Engineer: The target is a polyketide cyclase from a Vulcanimicrobiota bacterium: MSQPLHTSHARTYTGTKRRIFHLLEQMGTSGDHVWPYASQPFMRTAGPLTPGRTEAWHLGIHARLDDVVPEERIVWRFLNEGVDGTHGFYLHTEGKQTTVEHRVDVELAEPDGRLLWRRVEDQQSRAIEGLFEKLGRALKR

The starting design is a 63-residue minibinder: MTKEEIKDRIANLKMIAEFDAKEYERVKEEGKGSPDALRLQKIAAKSALKYYEKVKELEKMLQ

This is the structural model for those sequences.
């Protein structure tokens, strides 16, 4: 039996989807200005974001790029055993403001997926909040 | 993949395997043998081994 879980965090910025998307797509590269932890880096396959090929590793999470739509979303599919689903960033603009939402949409297999998510949930949430803070700082520069 | 891409991937996989190994030790120390701790240790060990085996495969591609 699996258990569905859907969570999100969002932050609104004065700025364009183009600029915000550029900052987000640089995560895990030498141009990364948004990932909040130096000692626990967001790591990814080098090169352009290529669905089906690019992989990422952070905070015990292993994922493969599932979908990318420039200026709209970057979506990763979990590769961790017991975690079936995605996490990603979604951008929505109203006027001069852009809202960035990080969504987690998964089904957690009993017991491995549920135990894994229980361990990483707080770290992931804190990392996303830190990312949102750094994104805000990068946009003001 | 180019040889540089393979080397970068090896480095990344080693880092996450090290994360798993550290989590194994942390859960062992903090969990004191509880059933949940033993299960989490197994998850971390399985994950670390998966990544170390992938590293071995990629290292063969560089030979």
């Amino acid at each position: 039996m699996s258990q569905p879980l859907h969570t999100s965090h969002a932050r609104t910025y004065t700025g364009t989807k183009r600029r915000i998307f550029h900052l987000l797509e640089q995560m895990g590269t030498s141009g990364d200005h948004v990932w909040p932890y130096a000692s626990q880096p967001f790591m990814r396959t080098a090169g352009p974001l290529t669905p089906g090929r690019t992989e990422a590793w952070h905070l015990g999470i292993h994922a493969r790029l599932d979908d990318v739509v420039p200026e709209e979303r970057i979506v990763w599919r979990f590769l961790n055993e017991g975690v079936d689903g995605t996490h990603g960033f979604y951008l929505h603009t109203e006027g001069k403001q852009t809202t960035v939402e990080h969504r987690v949409d998964v089904e957690l297999a009993e017991p491995d997926g549920r135990l894994l998510w229980r361990r990483v949930e707080d770290q992931q949430s804190r990392a996303i909040e830190g990312l949102f803070e750094k994104l805000g700082r990068a946009l003001k520069r | 993949m180019t040889k540089e891409e393979i080397k970068d991937r090896i480095a990344n996989l080693k880092m996450i395997a090290e994360f798993d190994a550290k989590e194994y030790e942390r859960v062992k120390e903090e969990g004191k043998g509880s059933p949940d701790a033993l299960r989490l240790q197994k998850i971390a060990a399985k994950s670390a081994l998966k990544y170390y085996e992938k590293v071995k495969e990629l290292e063969k591609m560089l030979q």

How does it sit?

Analyst: It has no reliable placement, so its contacts are unknown. All structures and binding effects here are computed estimates, untested by experiment.

Engineer: Call the best design so far the template. Does glutamate in place of its Arg26, in helix 1, with serine in place of Asp36, in helix 2, strengthen, weaken or preserve binding?

Analyst: Preserves it, by this estimate. The binder's position stays uncertain, and we keep the template.

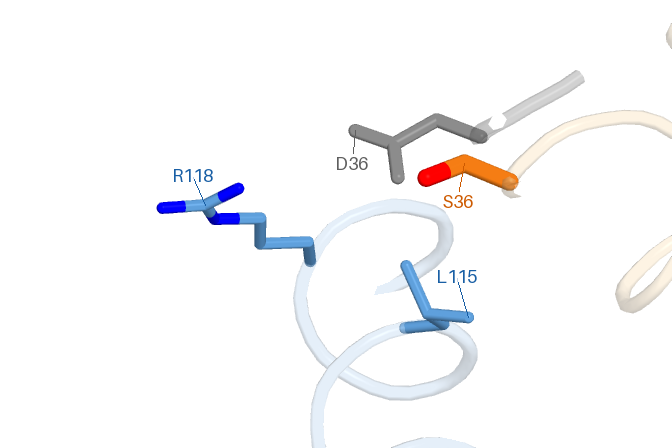
Serine (orange) in place of Asp36 (gray), with target Leu115 and Arg118 (blue). In every panel, a dashed line is a polar contact in that particular model; some don't hold up in repeat predictions, and the text doesn't count them.

Engineer: Should leucine in place of Ile16, in helix 1, go forward?

Analyst: No; it seems to undermine predicted binding. Neither version settles on the target, so contacts cannot explain why.

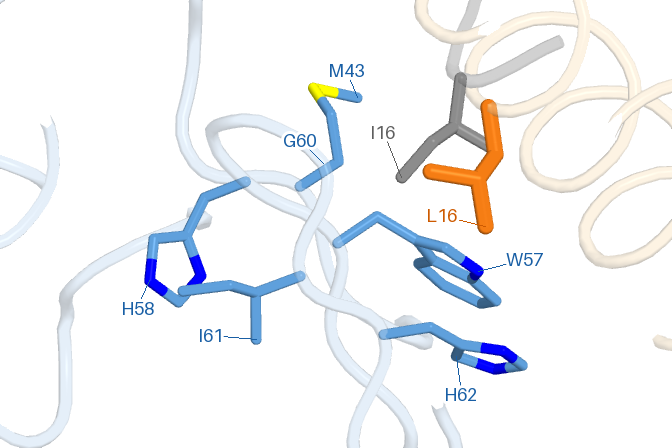
Leucine in place of Ile16, with target Met43, Trp57 and His62.

Engineer: Classify the mutant with glutamine in place of Ile16.

Analyst: Neutral, as modelled, and still without a dependable pose.

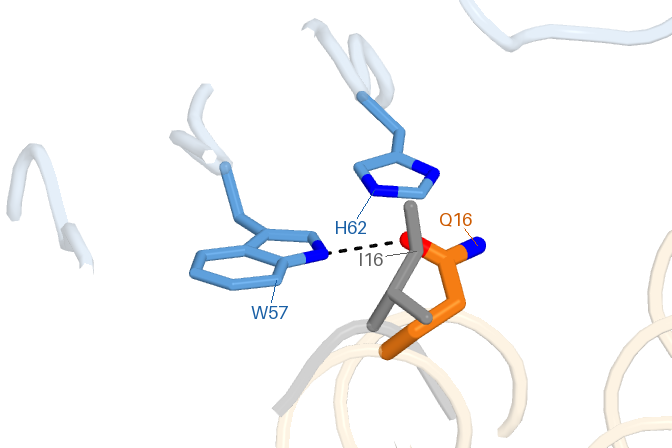
Glutamine in place of Ile16, with target Trp57 and His62.

Engineer: How's binding affected by serine in place of Leu40, in helix 2?

Analyst: It isn't, really, in the prediction. Placement remains unresolved.

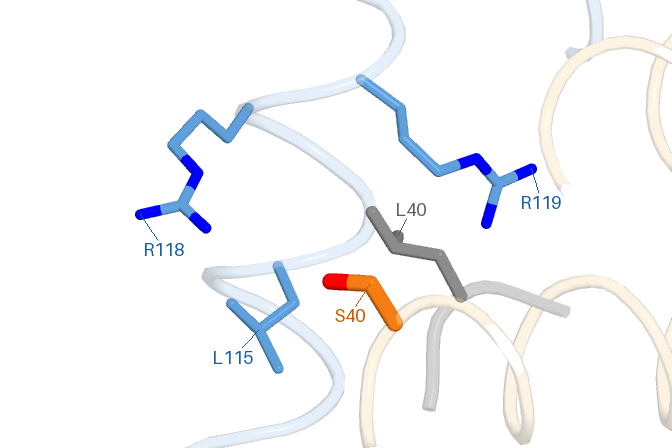
Serine in place of Leu40, with target Leu115, Arg118 and Arg119.

Engineer: Evaluate isoleucine in place of Glu23 and methionine in place of Ile43, one on each helix.

Analyst: Predicted affinity decreases, with no trustworthy contacts to suggest a cause.

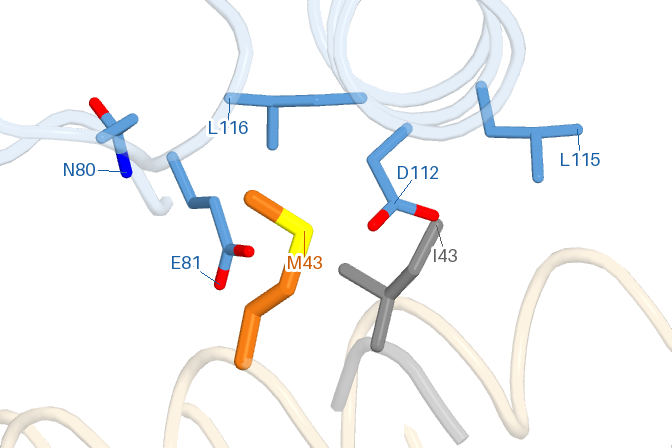
Methionine in place of Ile43, with target Glu81, Asp112 and Leu116.

Engineer: Could tyrosine in place of Asp20 and lysine in place of Arg26, both in helix 1, boost binding?

Analyst: Yes, a boost is predicted, and this becomes the template. The binder now has a definite pose. Its Tyr20 rests against target Gly60, hydrogen bonding to that backbone and to target Asn80, while its Lys26 grazes target Arg119. The ring may help seat it against these loops, though the substitutions came together.

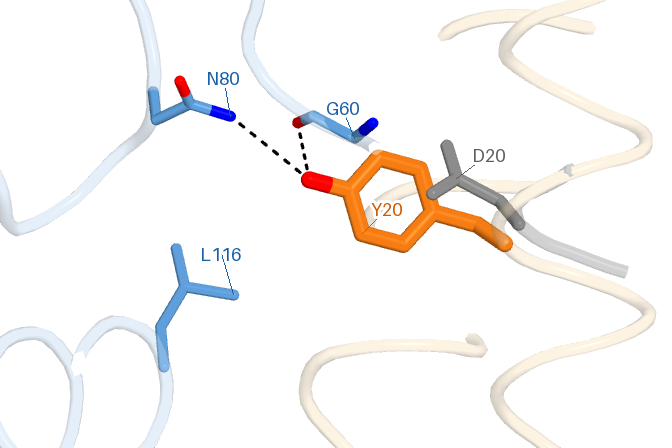
Tyrosine in place of Asp20, with target Gly60, Asn80 and Leu116.

Engineer: Binder Glu23 forms a salt bridge with target Arg119, and binder Leu40 lies against target Leu115. What's your estimate for lysine in place of Glu23 with alanine in place of Leu40?

Analyst: It weakens binding greatly, by this estimate, and the pose becomes uncertain. Lysine probably repels the arginine, while alanine offers less hydrophobic surface. Either could be responsible.

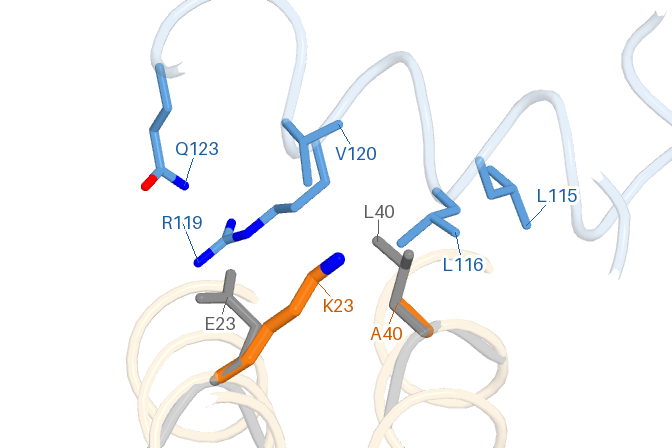
Lysine in place of Glu23 and alanine in place of Leu40, with target Leu115 and Arg119.

Engineer: Should arginine in place of Glu23 go forward with phenylalanine in place of Tyr51? That helix 2 tyrosine touches and hydrogen bonds to target His62.

Analyst: No; the pair seems to undermine modelled binding severely, leaving no clear placement. A positive charge again replaces the partner of target Arg119, a plausible cause, but losing the tyrosine's hydroxyl may also matter.

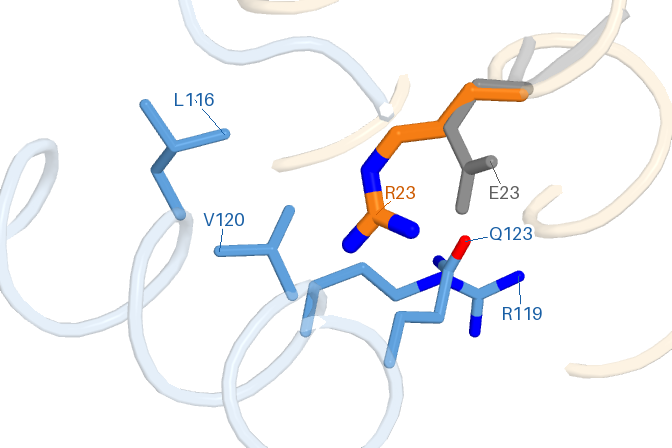
Arginine in place of Glu23, with target Leu116, Arg119 and Gln123.

Engineer: Classify aspartate in place of Tyr20, which meets target Gly60 and Asn80, plus asparagine in place of Lys46, which bridges from helix 2 to target Glu81.

Analyst: Neutral in the prediction, so the template stays. Neither new residue holds a steady contact, and binder Lys26 nears the similarly charged target Arg119. The contacts don't explain this tolerance, but the tyrosine appears dispensable here.

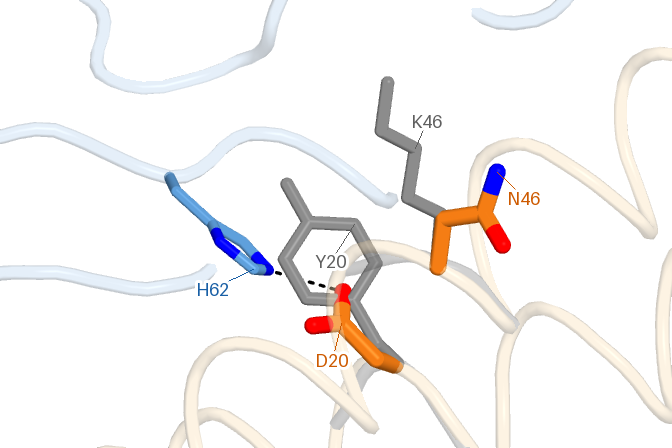
Aspartate in place of Tyr20 and asparagine in place of Lys46, with target His62.

Engineer: How's binding affected by threonine in place of Tyr20 and lysine in place of Arg39? That helix 2 arginine lies along target Pro111 and Leu115 and pairs with target Asp112.

Analyst: Negatively, as computed, and the pose is no longer reliable. Since losing the tyrosine was tolerated before, I suspect lysine poorly replaces arginine's broad charged group, although threonine could be at fault.

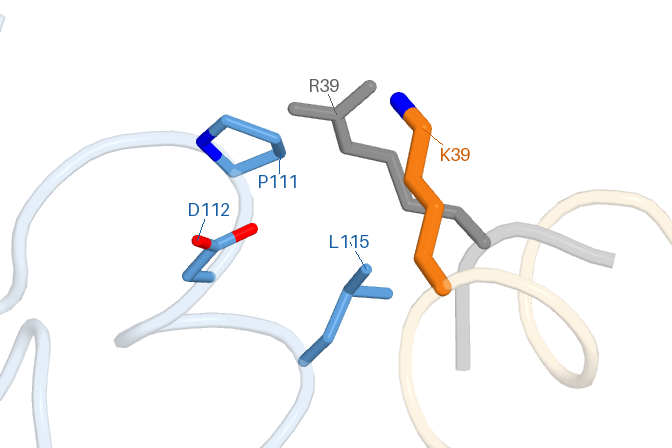
Lysine in place of Arg39, with target Pro111, Asp112 and Leu115.

Engineer: Evaluate glutamine in place of Phe19, in helix 1, whose ring leans on target Leu59 and Gly60.

Analyst: Predicted affinity increases greatly, making this the template. The pose shifts, and Gln19 fits against target Met43 and Trp57, hydrogen bonding to the latter. Binder Asn12 gains a hydrogen bond to target Thr45, and binder Met15 moves from target Pro41 to Arg44. Binder Tyr20 gives up its bond to target Gly60 and meets target Trp57, which binder Ile16 leaves. A slimmer, polar side chain probably lets the whole helix sit better.

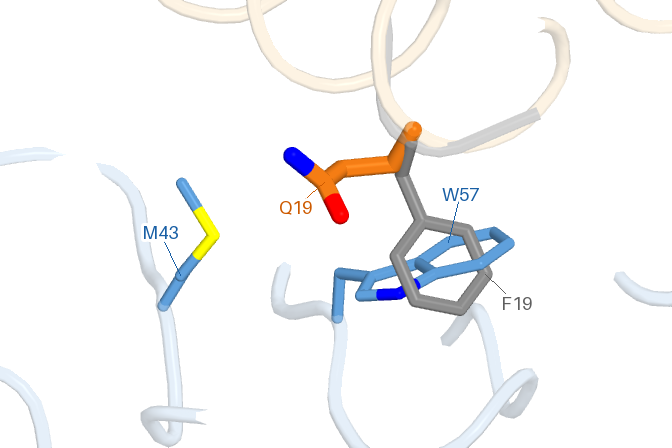
Glutamine in place of Phe19, with target Met43 and Trp57.

Engineer: Could glutamine in place of Asp8, which brushes target Arg53 from helix 1, boost binding?

Analyst: No, binding is expected to stay level. Glutamine only skims target Thr45 and Ala46, suggesting a peripheral position.

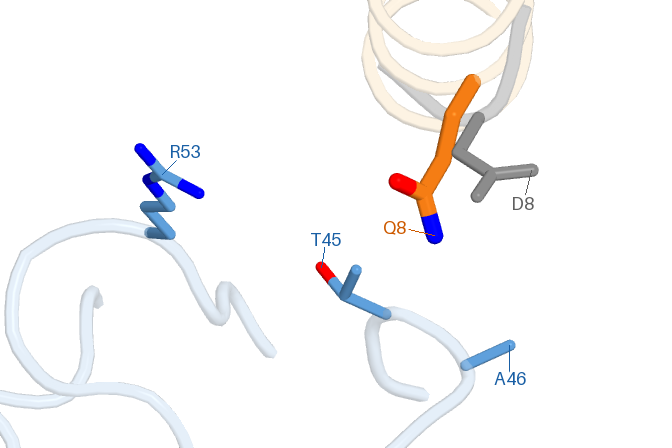
Glutamine in place of Asp8, with target Thr45, Ala46 and Arg53.

Engineer: Binder Ile16 now rests on target His62. Does glutamine in place of Ile16 strengthen, weaken or preserve binding on this template?

Analyst: Weakens it sharply, by this estimate, and no convincing pose remains. Hydrophobic packing there probably matters. The same substitution may have been neutral earlier because the start had no settled interface to lose.

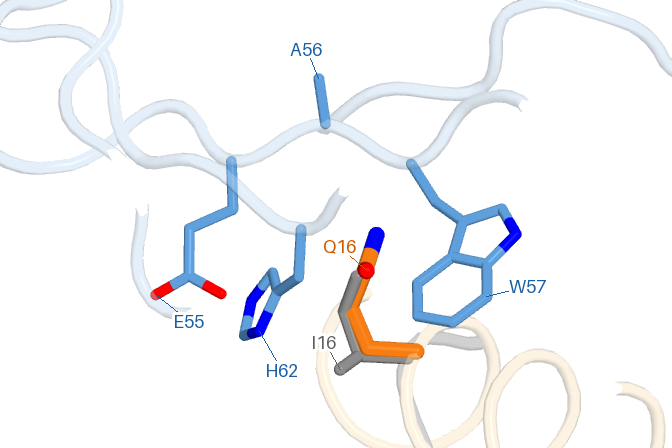
Glutamine in place of Ile16, with target Glu55, Trp57 and His62.

Engineer: Should aspartate in place of both Asn12 and Ile43 go forward? The asparagine hydrogen bonds to target Thr45, and the isoleucine touches target Glu81 and Asp112.

Analyst: Yes; the pair seems to boost predicted binding and gives the new template. Asp12 sits against target Thr45 and hydrogen bonds to target Ala46's backbone. Binder Met15 and Arg39 add packing against target Thr45 and Asp112, respectively. Asp43 still touches target Glu81 but brings negative charge near target Asp112, and binder Arg9 approaches the positive target Arg53. A closer fit at the loop may outweigh those repulsions, but neither substitution is tested alone.

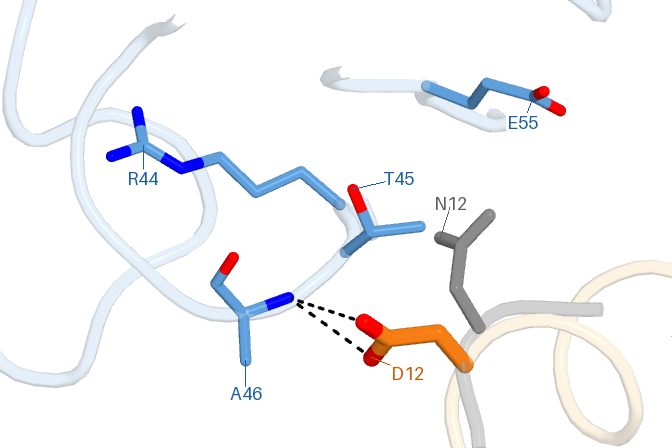
Aspartate in place of Asn12, with target Arg44, Thr45 and Ala46.

Engineer: Classify leucine in place of Asp12, at that loop, with lysine in place of Tyr51, which now touches target His62 and Glu55 and hydrogen bonds to the glutamate.

Analyst: Affinity-reducing, as modelled. Leu12 contacts target Thr45 and Glu55 without the backbone bond. Lys51 pairs with target Glu55 but nears target Arg64, and binder Arg9 does likewise. Binder Asp36 gains a salt bridge to target Arg118, while binder Met15 leaves target Thr45. The new bridges apparently cannot offset the repulsion and the lost contacts.

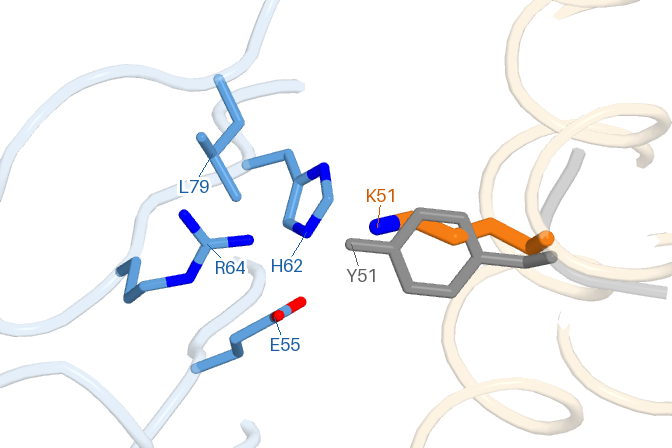
Lysine in place of Tyr51, with target Glu55, His62 and Arg64.

Engineer: How's binding affected by proline in place of Gln19, which lies against target Met43 and Trp57, plus arginine in place of that same Tyr51?

Analyst: Very negatively, in the prediction, with no dependable placement. Proline probably distorts helix 1, and arginine may repel target Arg64; their shares are unknown.

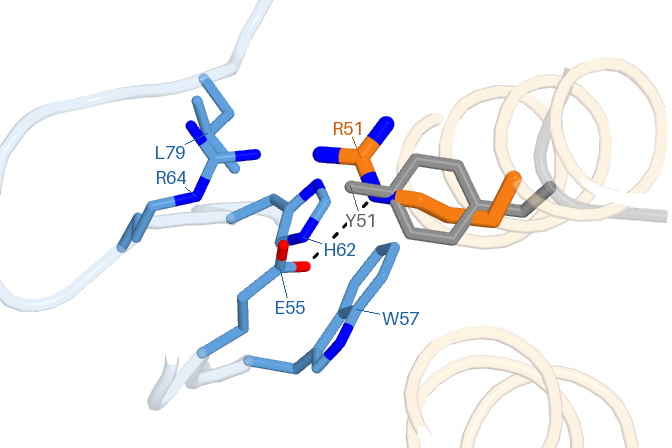
Arginine in place of Tyr51, with target Glu55, His62 and Arg64.

Engineer: Evaluate glutamine in place of Ile16, beside target His62, with methionine in place of Gln19, beside target Met43 and Trp57.

Analyst: Computed affinity decreases steeply, and the pose is unresolved. Gln16 alone did similar damage on the previous template, so methionine's effect can't be judged.

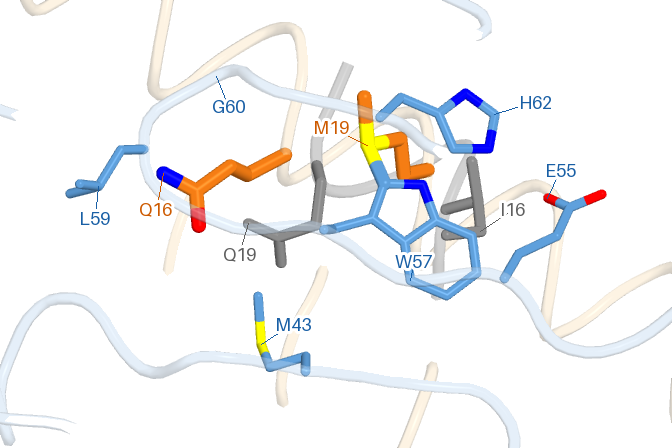
Methionine in place of Gln19 and glutamine in place of Ile16, with target Met43, Trp57 and His62.

Engineer: Which design ranks best overall?

Analyst: The one carrying Asp12, Gln19, Tyr20, Lys26 and Asp43. It has a confidently modelled interface and is predicted to bind far better than the start: MTKEEIKDRIADLKMIAEQYAKEYEKVKEEGKGSPDALRLQKDAAKSALKYYEKVKELEKMLQ

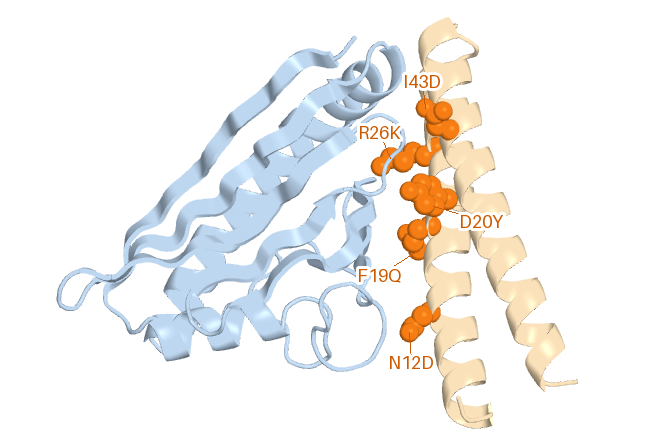
The final complex, with the target pale blue, the binder pale orange and side chains that differ from the start as orange spheres.

Engineer: What does this target want from a binder?

Analyst: On helix 1, the predictions most clearly favor glutamine over phenylalanine at 19, against target Met43 and Trp57, and isoleucine at 16, against target His62. Paired substitutions suggest aspartate at 12 for the target loop at Thr45 and Ala46, and glutamate at 23 for target Arg119. Binder Met15 covers target Met43 through Thr45, and binder Val27 and Glu30 also meet target Arg119, though none of the three is varied. Binder Tyr20 ends up against target Trp57 and His62, hydrogen bonding to the histidine.

On helix 2, again from paired substitutions, they favor arginine at 39 for target Asp112, leucine at 40 for target Leu115 and Leu116, and tyrosine at 51 for target Glu55 and His62. The bridge from binder Lys46 to target Glu81 looks less important.

Once the binder is seated, the predictions argue against glutamine at 16 and, less directly, against positive charge at 23 or 51 and proline at 19. They favor keeping close packing and hydrogen bonds over simply adding salt bridges.